# Mutating a minibinder against a Thermoprotei flavodoxin domain

Our target is a flavodoxin domain-containing protein from Thermoprotei.

Target sequence: MMRAVIVYDTWRPRGATTTIASWIAEELRLSGFEALAVRAGEAGLGHVELLVAGSPVYFERLLPSVLKIVRSAEVSTAVFVVCYAARLGDRGLRYAKAMYLRKMEEAAGDRLIESHVFKGCLRKPPKGEEEKARKWARSILERIVLA

Starting binder: SFAEEFDAIISEFSRSGGQDLEAAARAVVALYRRVTRKSGEPSRRFEALFARLERMLRSGDGDEDAAIALLFRLLDILESLVDRHEERRRRRRQ

Everything we say about binding is inferred from predicted structures, and none of it comes from measurement.

## 1. R73->A + E87->P

We begin with R73->A + E87->P, which is predicted to impair binding severely. In the starting design, binder R73, on helix 4, lies against target E60 and Y95 and forms a salt bridge with E60. Alanine has neither the reach nor the charge, and touches target F59 instead. The whole binder shifts, and its R45 also lets go of E60.

Binder E87 only grazes target W11 and R12, and the proline makes no lasting contact. Proline can also disrupt a helix, so we cannot assign the damage to either mutation. The starting design remains our baseline.

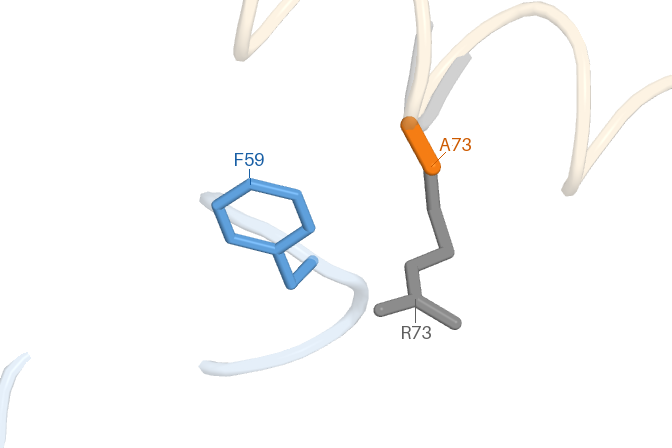
R73->A near target F59, with the old binder laid onto the new pose, the old side chain in gray, the new one in orange and target residues in blue. In every panel, a dashed line is a polar contact in that particular model; the text goes by what most predictions agree on, which may be fewer bonds.

## 2. I68->H

With I68->H, the modelled interaction gets stronger. The isoleucine, on binder helix 4, rests against target R91. Histidine keeps that contact and adds a hydrogen bond, so a plausible reading is that this spot rewards a side chain that can engage the arginine's polar tip. Salt bridges also appear from binder D65 to target R91 and from binder E87 to target R12. This mutant becomes the baseline.

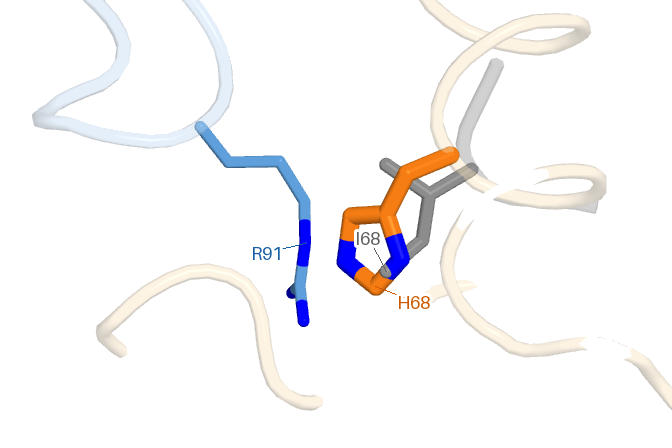
I68->H beside target R91.

## 3. R73->I

Now take R73->I on its own. Predicted binding is sharply reduced. Isoleucine still touches target E60 and Y95, but it cannot form the arginine's salt bridge. Farther away, binder E87 loses its bridge to target R12, while binder S14 gains a hydrogen bond to the backbone of target R87. Because this is a single mutation, we can say that position 73 matters, probably through its charge. We keep the arginine.

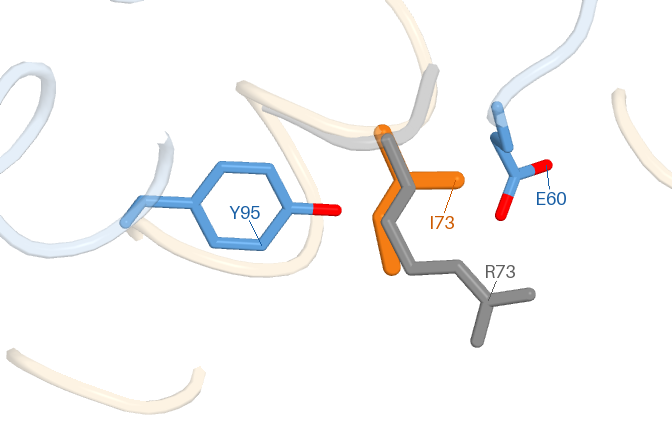
R73->I with target E60 and Y95.

## 4. L49->A + E87->S

The pair L49->A + E87->S makes the modelled interaction weaker. Binder L49, on helix 3, only brushes target E60, and alanine loses that touch. Serine at 87 is short and neutral, so the salt bridge to target R12 goes. Binder D76 also drops its hydrogen bond to target Y95. The missing bridge is a tempting explanation, but removing the leucine could also loosen the binder's own helices. Neither mutation is kept.

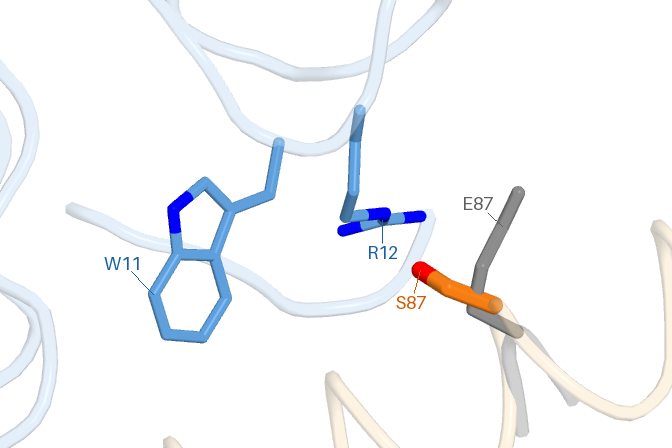
E87->S near target W11 and R12.

## 5. I10->A + A69->T

Next comes I10->A + A69->T, which is predicted to improve binding. On binder helix 1, I10 touches target Y84, R87 and L88, whereas alanine reaches only Y84. On helix 4, threonine turns the alanine's glancing contact with target Y95 into a firmer one.

The surroundings adjust too. Binder D7 switches its salt bridge from target R87 to R123, binder E64 settles against target R91, and binder F13 leaves target L88. A smaller residue at 10 may let helix 1 seat differently, or the threonine may fill a gap; this mutant cannot separate the two. Both mutations join H68 in the baseline.

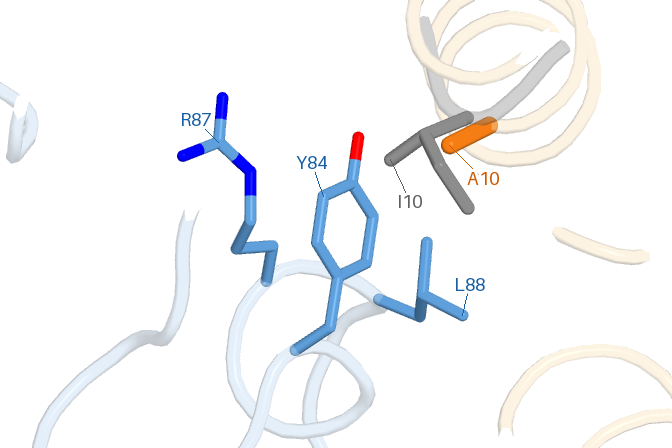
I10->A with target Y84, R87 and L88.

## 6. S80->M

For S80->M, the modelled interaction becomes much weaker. Binder S80, on helix 4, sits against target F59 and hydrogen bonds to its backbone. Methionine spreads across target W11, Y58 and F59, but gives up that bond. Helix 1 also rearranges its contacts, with binder E4 and D7 both losing their salt bridges to target R123. So the larger side chain touches more and does worse, which suggests that this loop suits a small hydrogen-bonding partner. The serine stays.

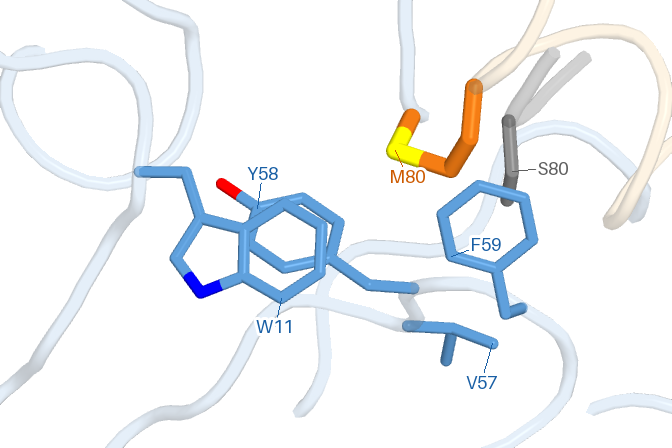
S80->M among target W11, V57, Y58 and F59.

## 7. R73->Y

What about R73->Y? It is predicted to impair binding heavily. In the current baseline, binder R73 contacts target E60, Y95 and M99. Tyrosine keeps Y95 and M99 but loses E60, salt bridge included, and binder T69 slips off Y95. Alanine, isoleucine and tyrosine differ greatly in size, yet all lack a positive charge. Our best inference is that pairing with E60 is what counts here, and the baseline stands.

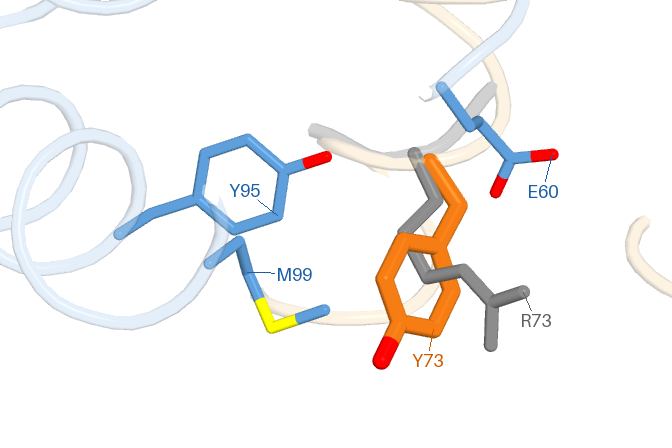
R73->Y with target E60, Y95 and M99.

## 8. V28->L + D76->N

With V28->L + D76->N, predicted binding is essentially unchanged. Position 28, on binder helix 2, makes no lasting target contact with either side chain. Binder D76, on helix 4, hydrogen bonds to target Y95 and Y100, but sits near the like charge of target E60. Asparagine removes that charge and bonds instead to the backbone of target V57 and E60. Binder F72, L75 and I77 pick up some packing as well. The gains and the lost tyrosine bonds may roughly cancel, and we carry neither mutation forward.

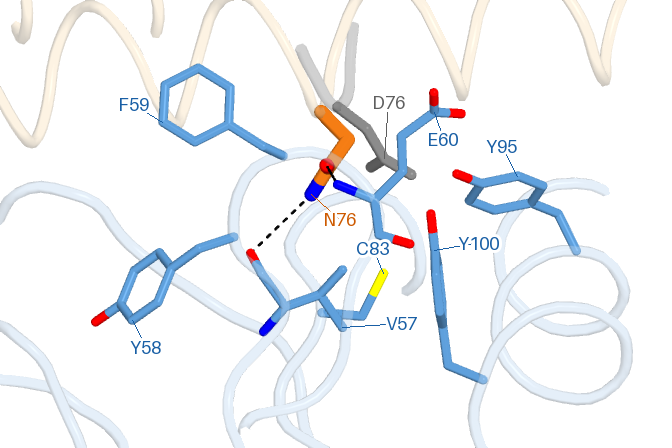
D76->N among target V57, Y58, F59, E60, C83, Y95 and Y100.

## 9. S14->R + D83->G

The combination S14->R + D83->G leaves the modelled interaction about as strong as before. On binder helix 1, serine only skims target R87 and L88, while arginine lies against L88 and G89. On helix 4, glycine gives up the aspartate's salt bridge with target R12 and most of its contact with target L122. The binder's own R91 gains a hydrogen bond to the backbone of target W11. Either the D83 bridge is dispensable or the new contacts make up for it. The baseline stays.

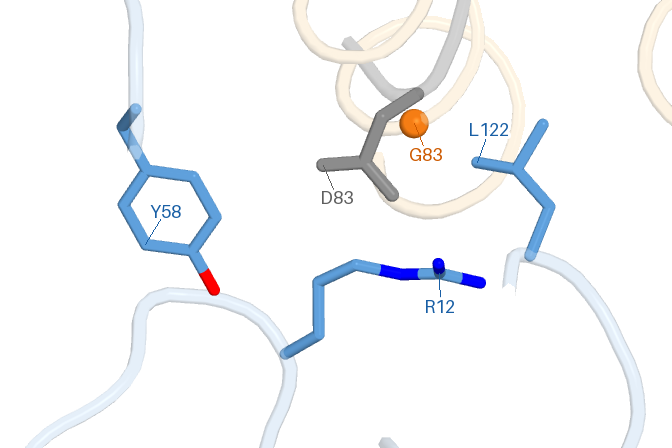
D83->G near target R12, Y58 and L122.

## 10. L71->F

L71->F makes no real difference to predicted binding. Although it belongs to binder helix 4, neither leucine nor phenylalanine holds a contact with the target. Binder D83 loses its touch on target L122, apparently at little cost. The ring seems tolerated, but we keep the leucine.

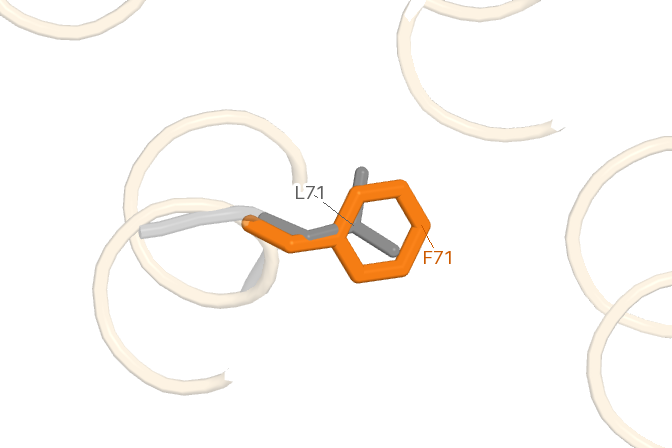
L71->F, with no target residue close enough to be drawn.

## 11. H68->L + F72->Q

With H68->L + F72->Q, predicted binding is drastically reduced. The complex can no longer be modelled with confidence, so we can only discuss what is taken away. Binder H68 hydrogen bonds to target R91, which a leucine side chain cannot do. Binder F72 nestles among target L88, R91, G92 and Y95, and glutamine replaces its broad nonpolar ring with a flexible polar group. The starting design manages with isoleucine at 68, so losing F72 is the likelier cause, though it is not tested alone. We discard both mutations.

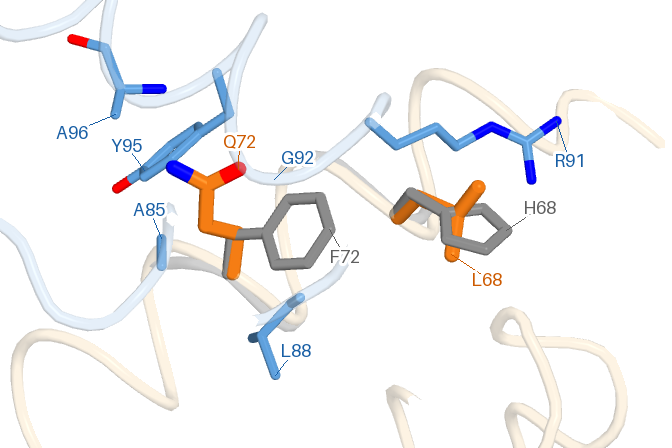
H68->L + F72->Q laid onto the earlier design's pose, with target A85, L88, R91, G92, Y95 and A96.

## 12. S14->R

Here is S14->R by itself, and predicted binding holds roughly level. This time the binder's arginine only grazes target R87, and the contact with target L88 and G89 seen in mutant 9 does not recur. Binder D83 comes away from target L122. Position 14 looks peripheral, and the serine remains.

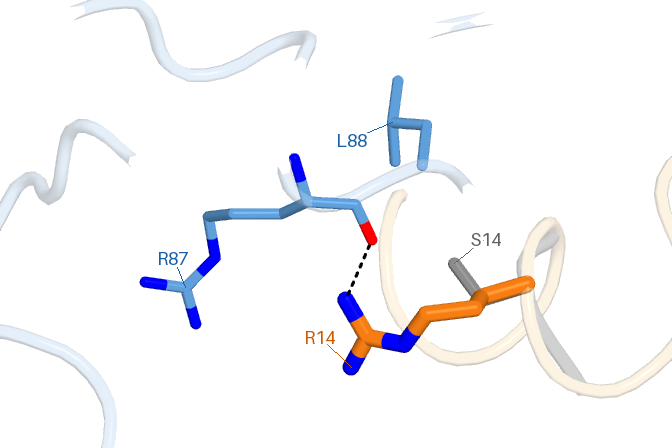
S14->R near target R87 and L88.

## 13. F6->W

F6->W is predicted to impair binding. On binder helix 1, both rings lie against target Y84 and L122, so the larger one finds no new partner. Meanwhile, binder D76 loses its packing against target Y100. Tryptophan may be too bulky for the site, but the contacts do not settle the reason. We keep the phenylalanine.

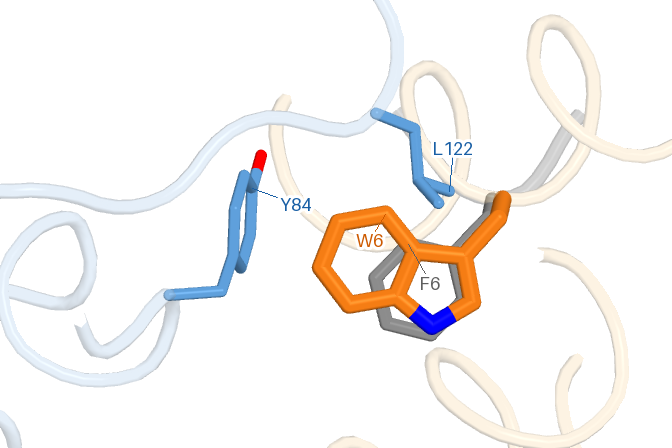
F6->W with target Y84 and L122.

## 14. E86->L

After E86->L, the modelled interaction is much the same. The glutamate, late in binder helix 4, has no persistent target contact, and leucine only just reaches target L122. So light a touch probably buries too little surface to matter, and the baseline is retained.

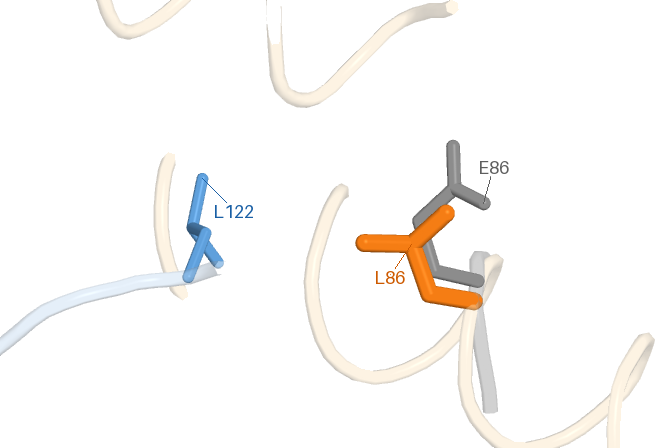
E86->L near target L122.

## 15. D76->N

With D76->N alone, predicted binding is again about unchanged. As in mutant 8, the binder's asparagine trades hydrogen bonds with target Y95 and Y100 for bonds to the backbone of target V57 and E60. Binder I77 gains contact with target F59. Relieving the like-charge pairing brings no net benefit, perhaps because the tyrosine bonds are lost with it. The aspartate stays.

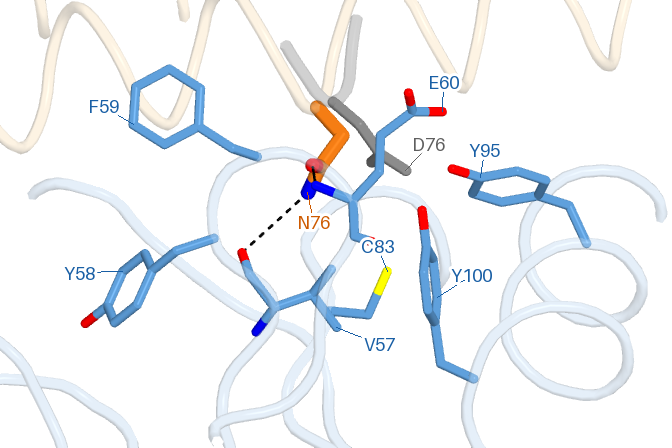
D76->N with target V57, Y58, F59, E60, C83, Y95 and Y100.

## The resulting design

The best design overall is mutant 5, carrying I10->A + I68->H + A69->T. It is predicted to bind better than the starting design, and its interface is modelled with confidence.

Final binder: SFAEEFDAIASEFSRSGGQDLEAAARAVVALYRRVTRKSGEPSRRFEALFARLERMLRSGDGDEDAAHTLLFRLLDILESLVDRHEERRRRRRQ

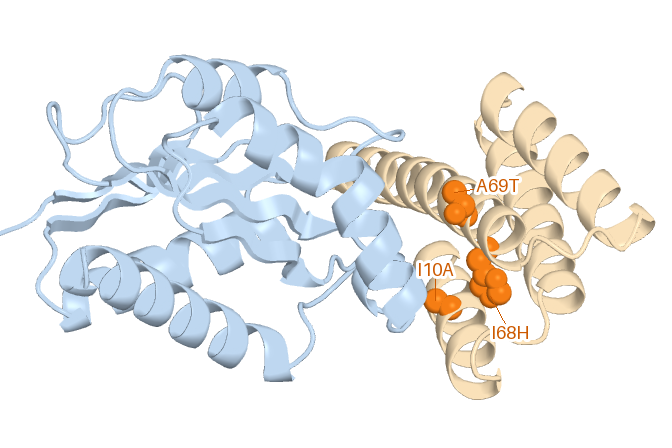
The whole final complex, with the target in pale blue, the binder in pale orange and side chains that differ from the start as orange spheres.

## What this target wants

So what should we take home? The predictions favor an interface carried mainly by binder helix 4. They favor arginine at 73, paired with target E60, and a small hydrogen-bonding residue at 80, against the backbone of target F59. Phenylalanine at 72 appears to anchor the patch around target L88, G92 and Y95. Nearby, histidine is preferred to isoleucine at 68, where it joins binder E64 and D65 around target R91. At 76, aspartate and asparagine serve about equally.

On binder helix 1, the predictions favor phenylalanine at 6, against target Y84 and L122, and acidic residues at 4 and 7 meet target R123. Alanine at 10 and threonine at 69 are supported only as a pair. The substitutions at binder positions 14, 71 and 86 have little predicted effect.

Finally, the predictions argue against uncharged residues at 73, extra bulk at 6 or 80, and replacing H68 and F72 together. More tentatively, they discourage giving up binder E87, which is only ever changed alongside another residue.